A minibinder for a microsporidian ubiquitin-like domain

An isoleucine lies exposed on the β-sheet of this ubiquitin-like domain-containing protein from Microsporidia, forming a hydrophobic patch with a nearby leucine and valine. An 83-residue helical minibinder is modelled against that surface. All structures and outcomes described here are computed predictions, and none has been measured.

Target sequence: MNIKIKSLIGVEKQIEIEDSATVLSLKQQIEMLETIPPEQQRLIYSGKILTEDGKVLSDYNVNDGCVIQMVLALRGG

Starting design: SSRAEAINLMFEFLAFVPSAFPSKKIEKLAKKGYIIALNDFKAFKKIMDLLVKEAEKISKDKEKLKAVKEFKKEVEKEIDLNQ

Folding the sequences together gives this model.
């Protein structure tokens, strides 16, 4: 499936990923493309925060053509 | 337990609202809120109020509106703990 990752500043990246992919797999693919560690990635889709890295994206109703919002976590104390 | 945790929660709220209520006006407000979150917590509270009001204008989905309002309260509590 093809999905879009959109930042708060409006930058969009299109990602092709397996329909069976997990949230963690998506975060790892974003890491390979953008050099952002998964622990700094916060993904939000359709009013849900994708908190469970082991869940498949389809469990969050993510499918082809979906837009996922991404924000980066600041390194806190 | 920090200013960074409050800011991270503010950023999540700014992504949550346009993900739940897609509109160009909401996207523009969220971008404005992103800049404000780093500098002015009082102004950020006002941005959250505006985002909720815009969501109410475009949606009658009571569950999503309730979720946004509850998230806003959570963000406000975290801001107040770290002022």
């Amino acid at each position: 499936m093809n999905i879009k990752i959109k930042s708060l500043i409006g930058v969009e990246k299109q990602i092709e990923i397996e329909d069976s992919a997990t949230v963690l797999s998506l975060k790892q693919q974003i890491e390979m493309l953008e050099t952002i560690p998964p622990e700094q990635q916060r993904l939000i889709y359709s009013g849900k925060i994708l908190t469970e890295d082991g869940k498949v994206l389809s469990d969050y109703n993510v499918n082809d053509g979906c837009v996922i919002q991404m924000v980066l976590a600041l390194r806190g104390g | 337990s920090s200013r960074a945790e409050a800011i991270n929660l503010m950023f999540e709220f700014l992504a949550f609202v346009p993900s739940a209520f897609p509109s160009k006006k909401i996207e523009k407000l969220a971008k404005k809120g992103y800049i404000i979150a780093l500098n002015d917590f009082k102004a950020f509270k006002k941005i959250m109020d505006l985002l909720v009001k815009e969501a109410e204008k475009i949606s009658k989905d009571k569950e999503k509106l309730k979720a946004v309002k509850e998230f806003k309260k959570e963000v406000e509590k975290e801001i107040d703990l770290n002022q």

The binder's first helix crosses the target's patch of I44, L8 and V71, reaching from L74 in the tail to the loop at G47. The second helix meets target K6, L8 and I9, and the fourth touches target I49. Each variant is made from the working design, the best so far, and compared with it.

The first substitution, A15->L, enlarges a helix 1 alanine that rests against target I44 and Q69. Predicted affinity falls sharply. The binder can no longer be placed with confidence, which suggests that leucine does not fit where the helix lies so close to the sheet.

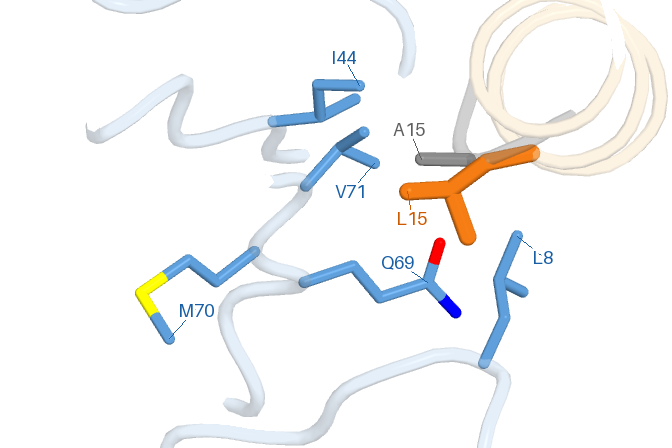
Binder A15->L beside target L8, I44, Q69 and V71, with the old side chain gray, the new one orange and target residues blue. Here and below, any dashes link polar atoms that lie close in one sampled model; the text follows the consensus of the predictions, so the two can differ.

A20->K puts a long, positively charged side chain where the binder only grazes target S46 and G47. This variant is predicted to bind far more weakly. It has no reliable binding geometry; lysine may crowd the loop or be repelled by the target's nearby K48.

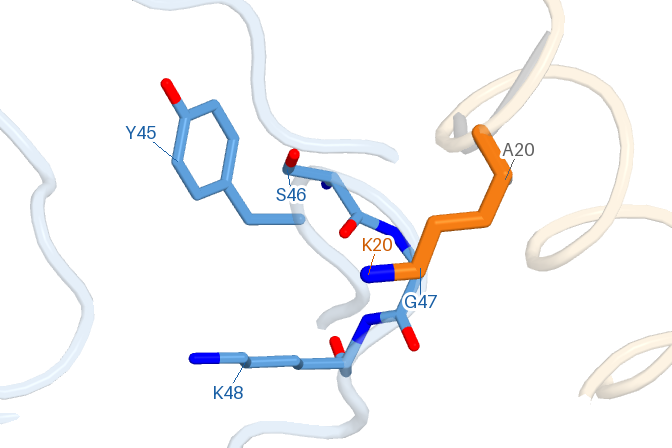
Binder A20->K, laid onto the earlier design's pose, near target Y45, S46, G47 and K48.

Binder E12, also in helix 1, lies against target R42 and forms a salt bridge with it. With E12->Y, predicted affinity falls steeply. The modelled complex becomes uncertain, and the cause could be the lost charge pair, the bulk of the ring, or both.

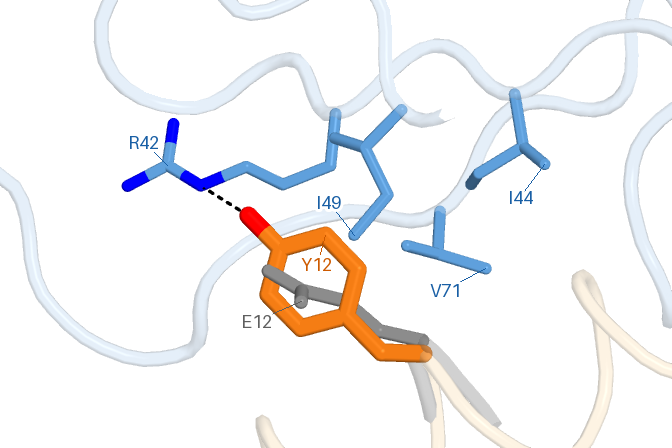
Binder E12->Y with target R42, I44, I49 and V71.

E12->W exchanges the same salt bridge for an indole, a ring that can stack on arginine. Predicted affinity falls, though less drastically. Again no dependable pose emerges, so a large aromatic seems a poor replacement for this glutamate.

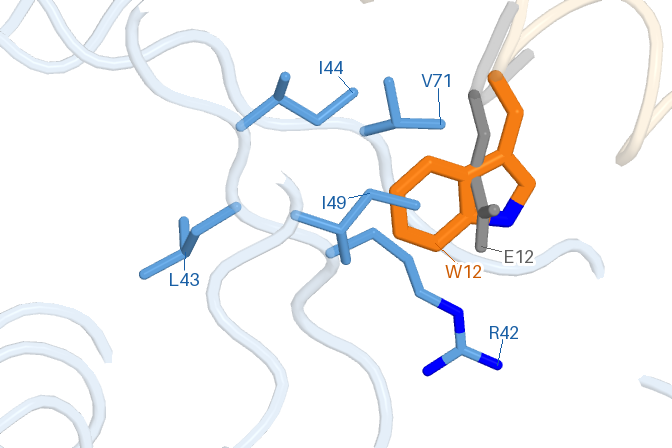
Binder E12->W with target R42, I44, I49 and V71.

F16->M replaces a helix 1 ring touching target I44 and G47 with a flexible hydrophobic chain. The variant is predicted to bind more tightly and becomes the working design. Methionine contacts target G47 and I49, while binder E12 now also reaches I49. Binder S19 gains a hydrogen bond to the backbone of target S46, and binder K64 bonds to that serine too. The slimmer side chain probably lets the binder settle closer to the loop.

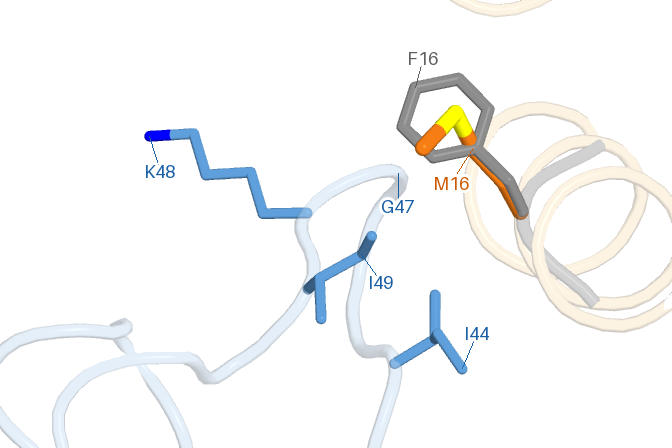
Binder F16->M with target I44, G47, K48 and I49.

The next variant combines E12->D, L14->M and, in helix 2, K31->N. The glutamate touches target R42 and I49, the leucine target L8, and the lysine target I9. Predicted affinity falls. Aspartate keeps the glutamate's contacts, salt bridge included, but M14 finds no steady partner, N31 only brushes target L8, and binder K64 loses its hydrogen bond. Poorer packing around L8 and I9 is a plausible cause, although no one substitution can be blamed.

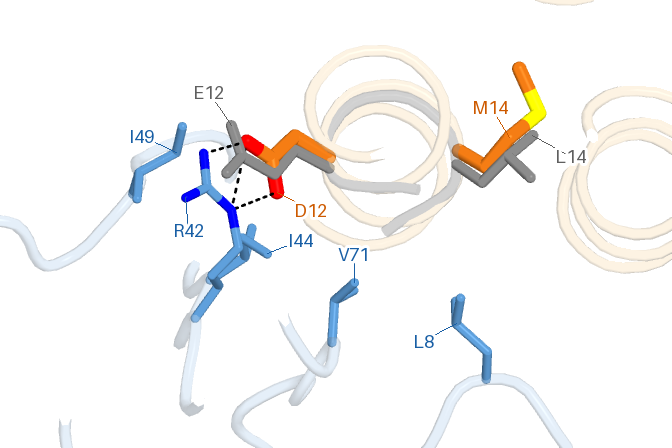
Binder E12->D and L14->M with target L8, R42 and I49.

K64->N shortens the helix 4 residue that hydrogen-bonds to target S46. Predicted affinity is essentially unchanged, and the working design keeps its lysine. Asparagine scarcely reaches S46, and the bond from binder S19 to that residue's backbone also disappears, so these two bonds appear to contribute little.

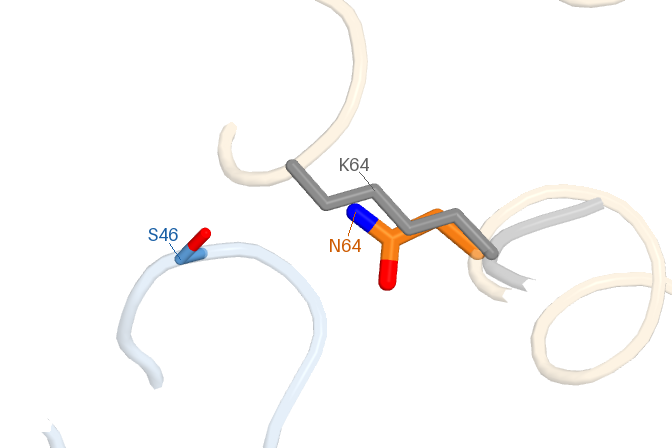
Binder K64->N beside target S46.

A15->V adds two methyl groups to the alanine facing target I44 and Q69. The result is a large fall in predicted affinity. No trustworthy pose remains, implying that even modest growth is too much here, though valine's low helix propensity may also count.

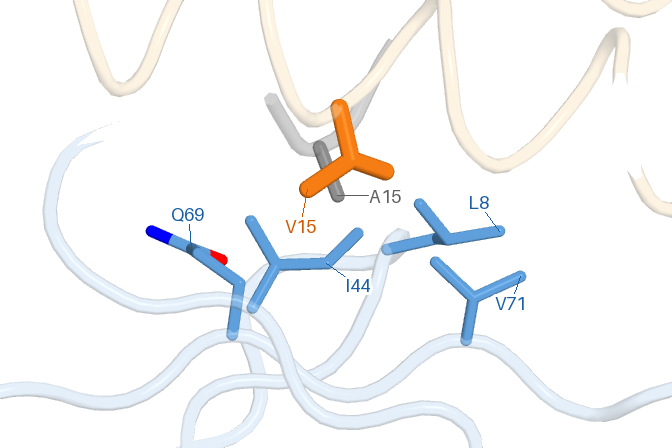
Binder A15->V with target L8, I44, Q69 and V71.

A15->L returns to the same contact with target I44 and Q69, now with methionine next door at binder position 16. Once more the variant is predicted to bind much more weakly. Its placement is uncertain, and the flexible neighbour apparently makes no room for leucine.

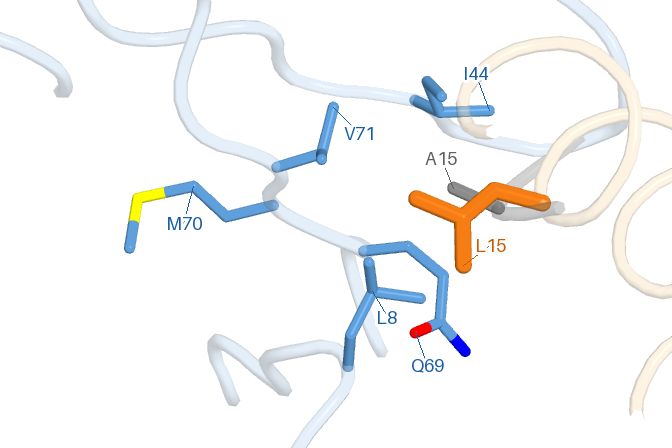
Binder A15->L with target L8, I44, Q69 and V71.

I7->V, M16->L and F71->W together alter three hydrophobic contacts: I7 with target L74, M16 with target G47 and I49, and F71, in helix 4, with I49 as well. Predicted affinity falls. Valine still meets L74, but leucine shifts to target I44, G47 and K48, and tryptophan makes no lasting contact. Withdrawal from I49 may explain the loss, though the three effects cannot be separated.

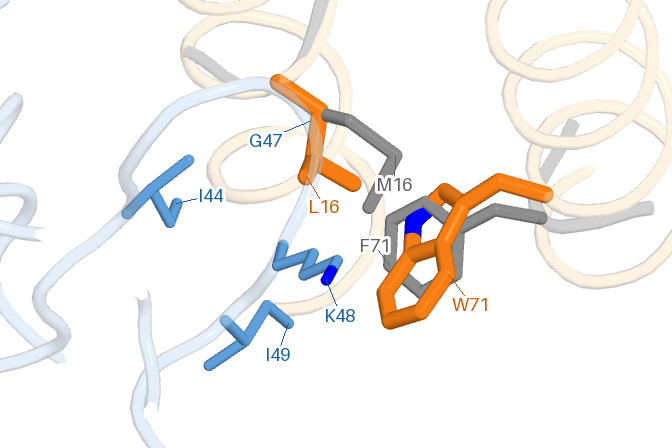
Binder M16->L and F71->W with target I44, G47, K48 and I49.

F11->L trims a helix 1 residue now lying on target L8 and V71, while L38->F enlarges a helix 2 residue with no steady target contact. Predicted affinity rises, and both are carried forward. L11 keeps the contacts with L8 and V71, and F38 reaches target L74, although binder S19 loses its bond to the target S46 backbone. The pair may distribute hydrophobic bulk more comfortably, but neither is tested alone.

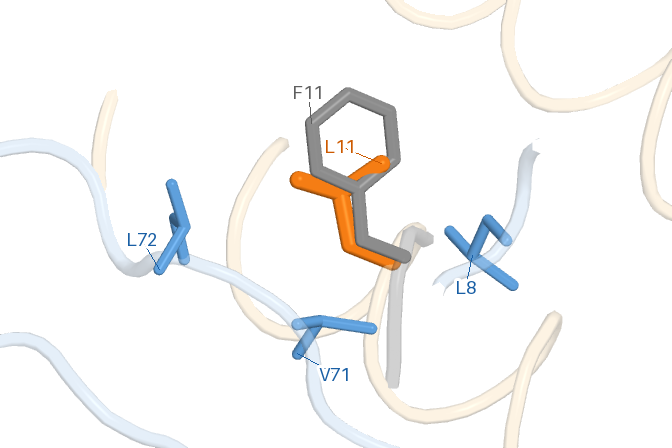
Binder F11->L with target L8, V71 and L72.

E12->I removes the charge from the residue touching target R42 and I49. It comes with P18->A, at a helix 1 proline that skims target Q69, and V68->A, at a helix 4 position with no regular target partner. This combination is predicted to bind more tightly and becomes the working design. I12 lies against I49 with the salt bridge gone, neither alanine gains a contact, and binder F71 leaves I49. These contacts do not explain the gain. Isoleucine may suit its nonpolar neighbour, or removing proline may steady the helix.

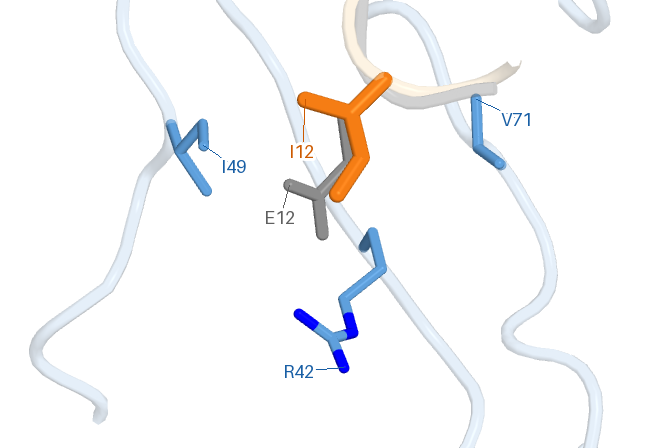
Binder E12->I with target R42, I49 and V71.

I12->F, A15->G and E27->K change the residues that respectively touch target I49, touch target I44, and form a salt bridge from helix 2 to target K6. Predicted affinity falls a long way. With no credible pose to inspect, each is suspect: phenylalanine adds bulk, glycine removes a packing methyl and loosens helices, and lysine sets like charges together.

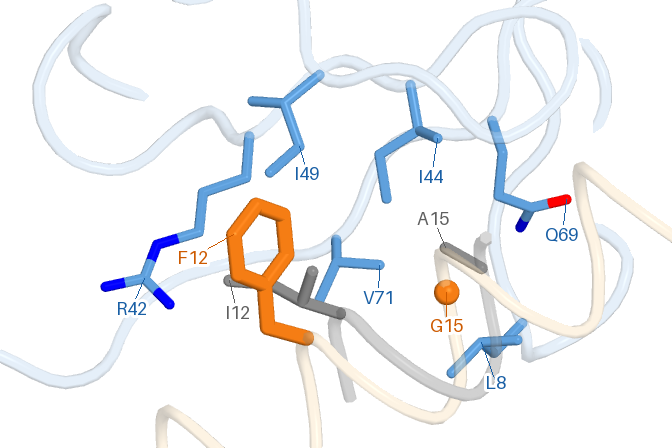
Binder I12->F and A15->G with target R42, I44, I49 and Q69.

Another variant joins I12->G, at the contact with target I49, to S19->F and A20->E. The serine hydrogen-bonds to the backbone of target G47, and the alanine lightly touches target S46 and G47. The binder is predicted to bind far more weakly. Its position is unresolved, perhaps because it gives up packing and a hydrogen bond while pushing larger side chains into the loop.

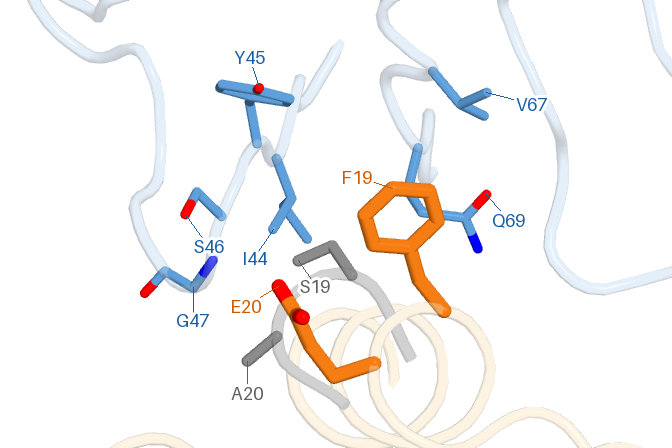
Binder S19->F and A20->E with target Y45, S46 and G47.

S19->A deletes only the hydroxyl of the serine bonded to the target G47 backbone. Predicted affinity falls sharply. The complex is no longer confidently modelled, and since alanine adds no bulk, the hydrogen bond is probably an important anchor.

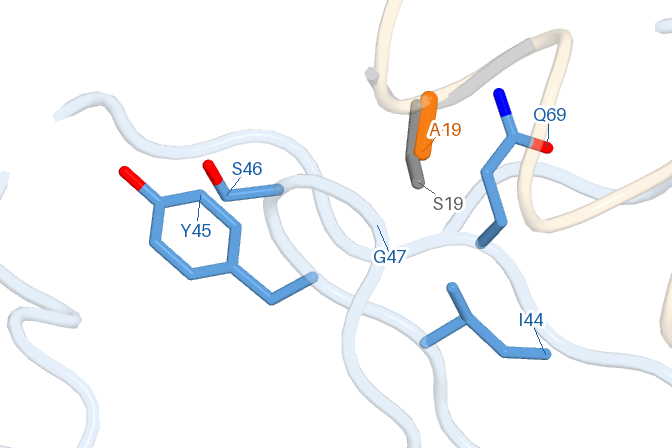
Binder S19->A with target I44, Y45, S46, G47 and Q69.

L14->Y places a phenol ring where the binder's leucine meets target L8. This variant is predicted to bind much more weakly. Tyrosine still touches L8, and binder S19 regains its bond to target S46 as binder K64 loses its own. The contacts leave so large a loss unexplained, though the rigid, more polar ring may fit poorly.

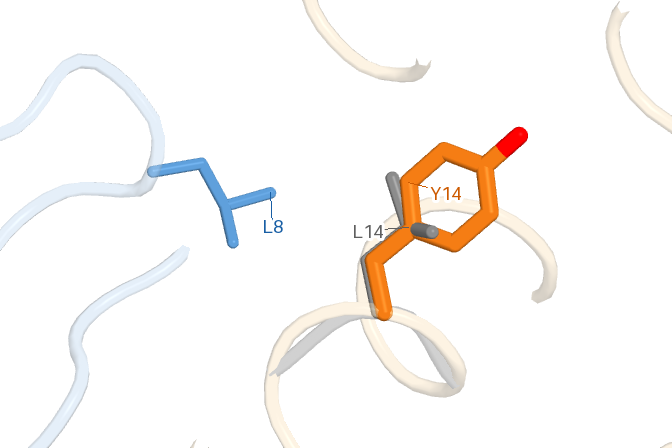
Binder L14->Y beside target L8.

The best design overall carries F11->L, E12->I, F16->M, P18->A, L38->F and V68->A, and is predicted to bind far more tightly than the starting design. In its confidently modelled interface, binder M16 rests on target I44 and G47, while F38 no longer makes steady contact with the target.

Final design: SSRAEAINLMLIFLAMVASAFPSKKIEKLAKKGYIIAFNDFKAFKKIMDLLVKEAEKISKDKEKLKAAKEFKKEVEKEIDLNQ

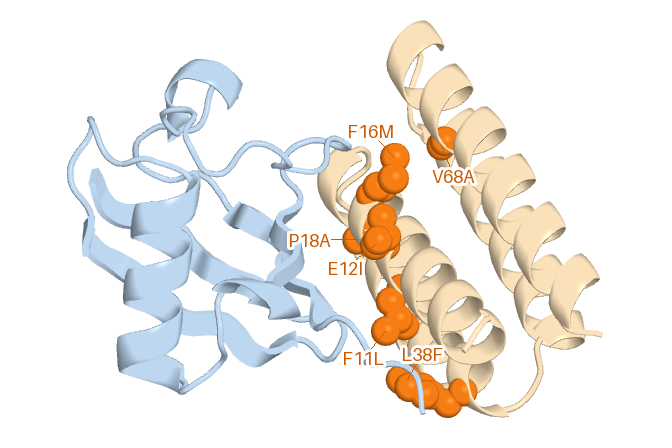
The whole final complex, with the target pale blue, the binder pale orange and side chains that differ from the start as orange spheres.

The predictions favor a helix lying close across the target's hydrophobic patch, with alanine at binder position 15 over target I44 and serine at 19 bonded to the target G47 backbone. Around these they favor medium-sized, nonaromatic hydrophobic residues: leucine at 14 against target L8, methionine at 16 and, on the evidence of combined substitutions, leucine at 11 and isoleucine at 12. Binder I7 and N8 hold the target's tail at L74, while binder E27, K31 and Y34 cover target K6, L8 and I9, although their individual worth is untested. The salt bridge to target R42 and the hydrogen bonds to target S46 appear dispensable. The changes to avoid in the binder are larger residues at 15, aromatic rings at 12 or 14, long charged side chains at 20, and loss of the hydroxyl at 19.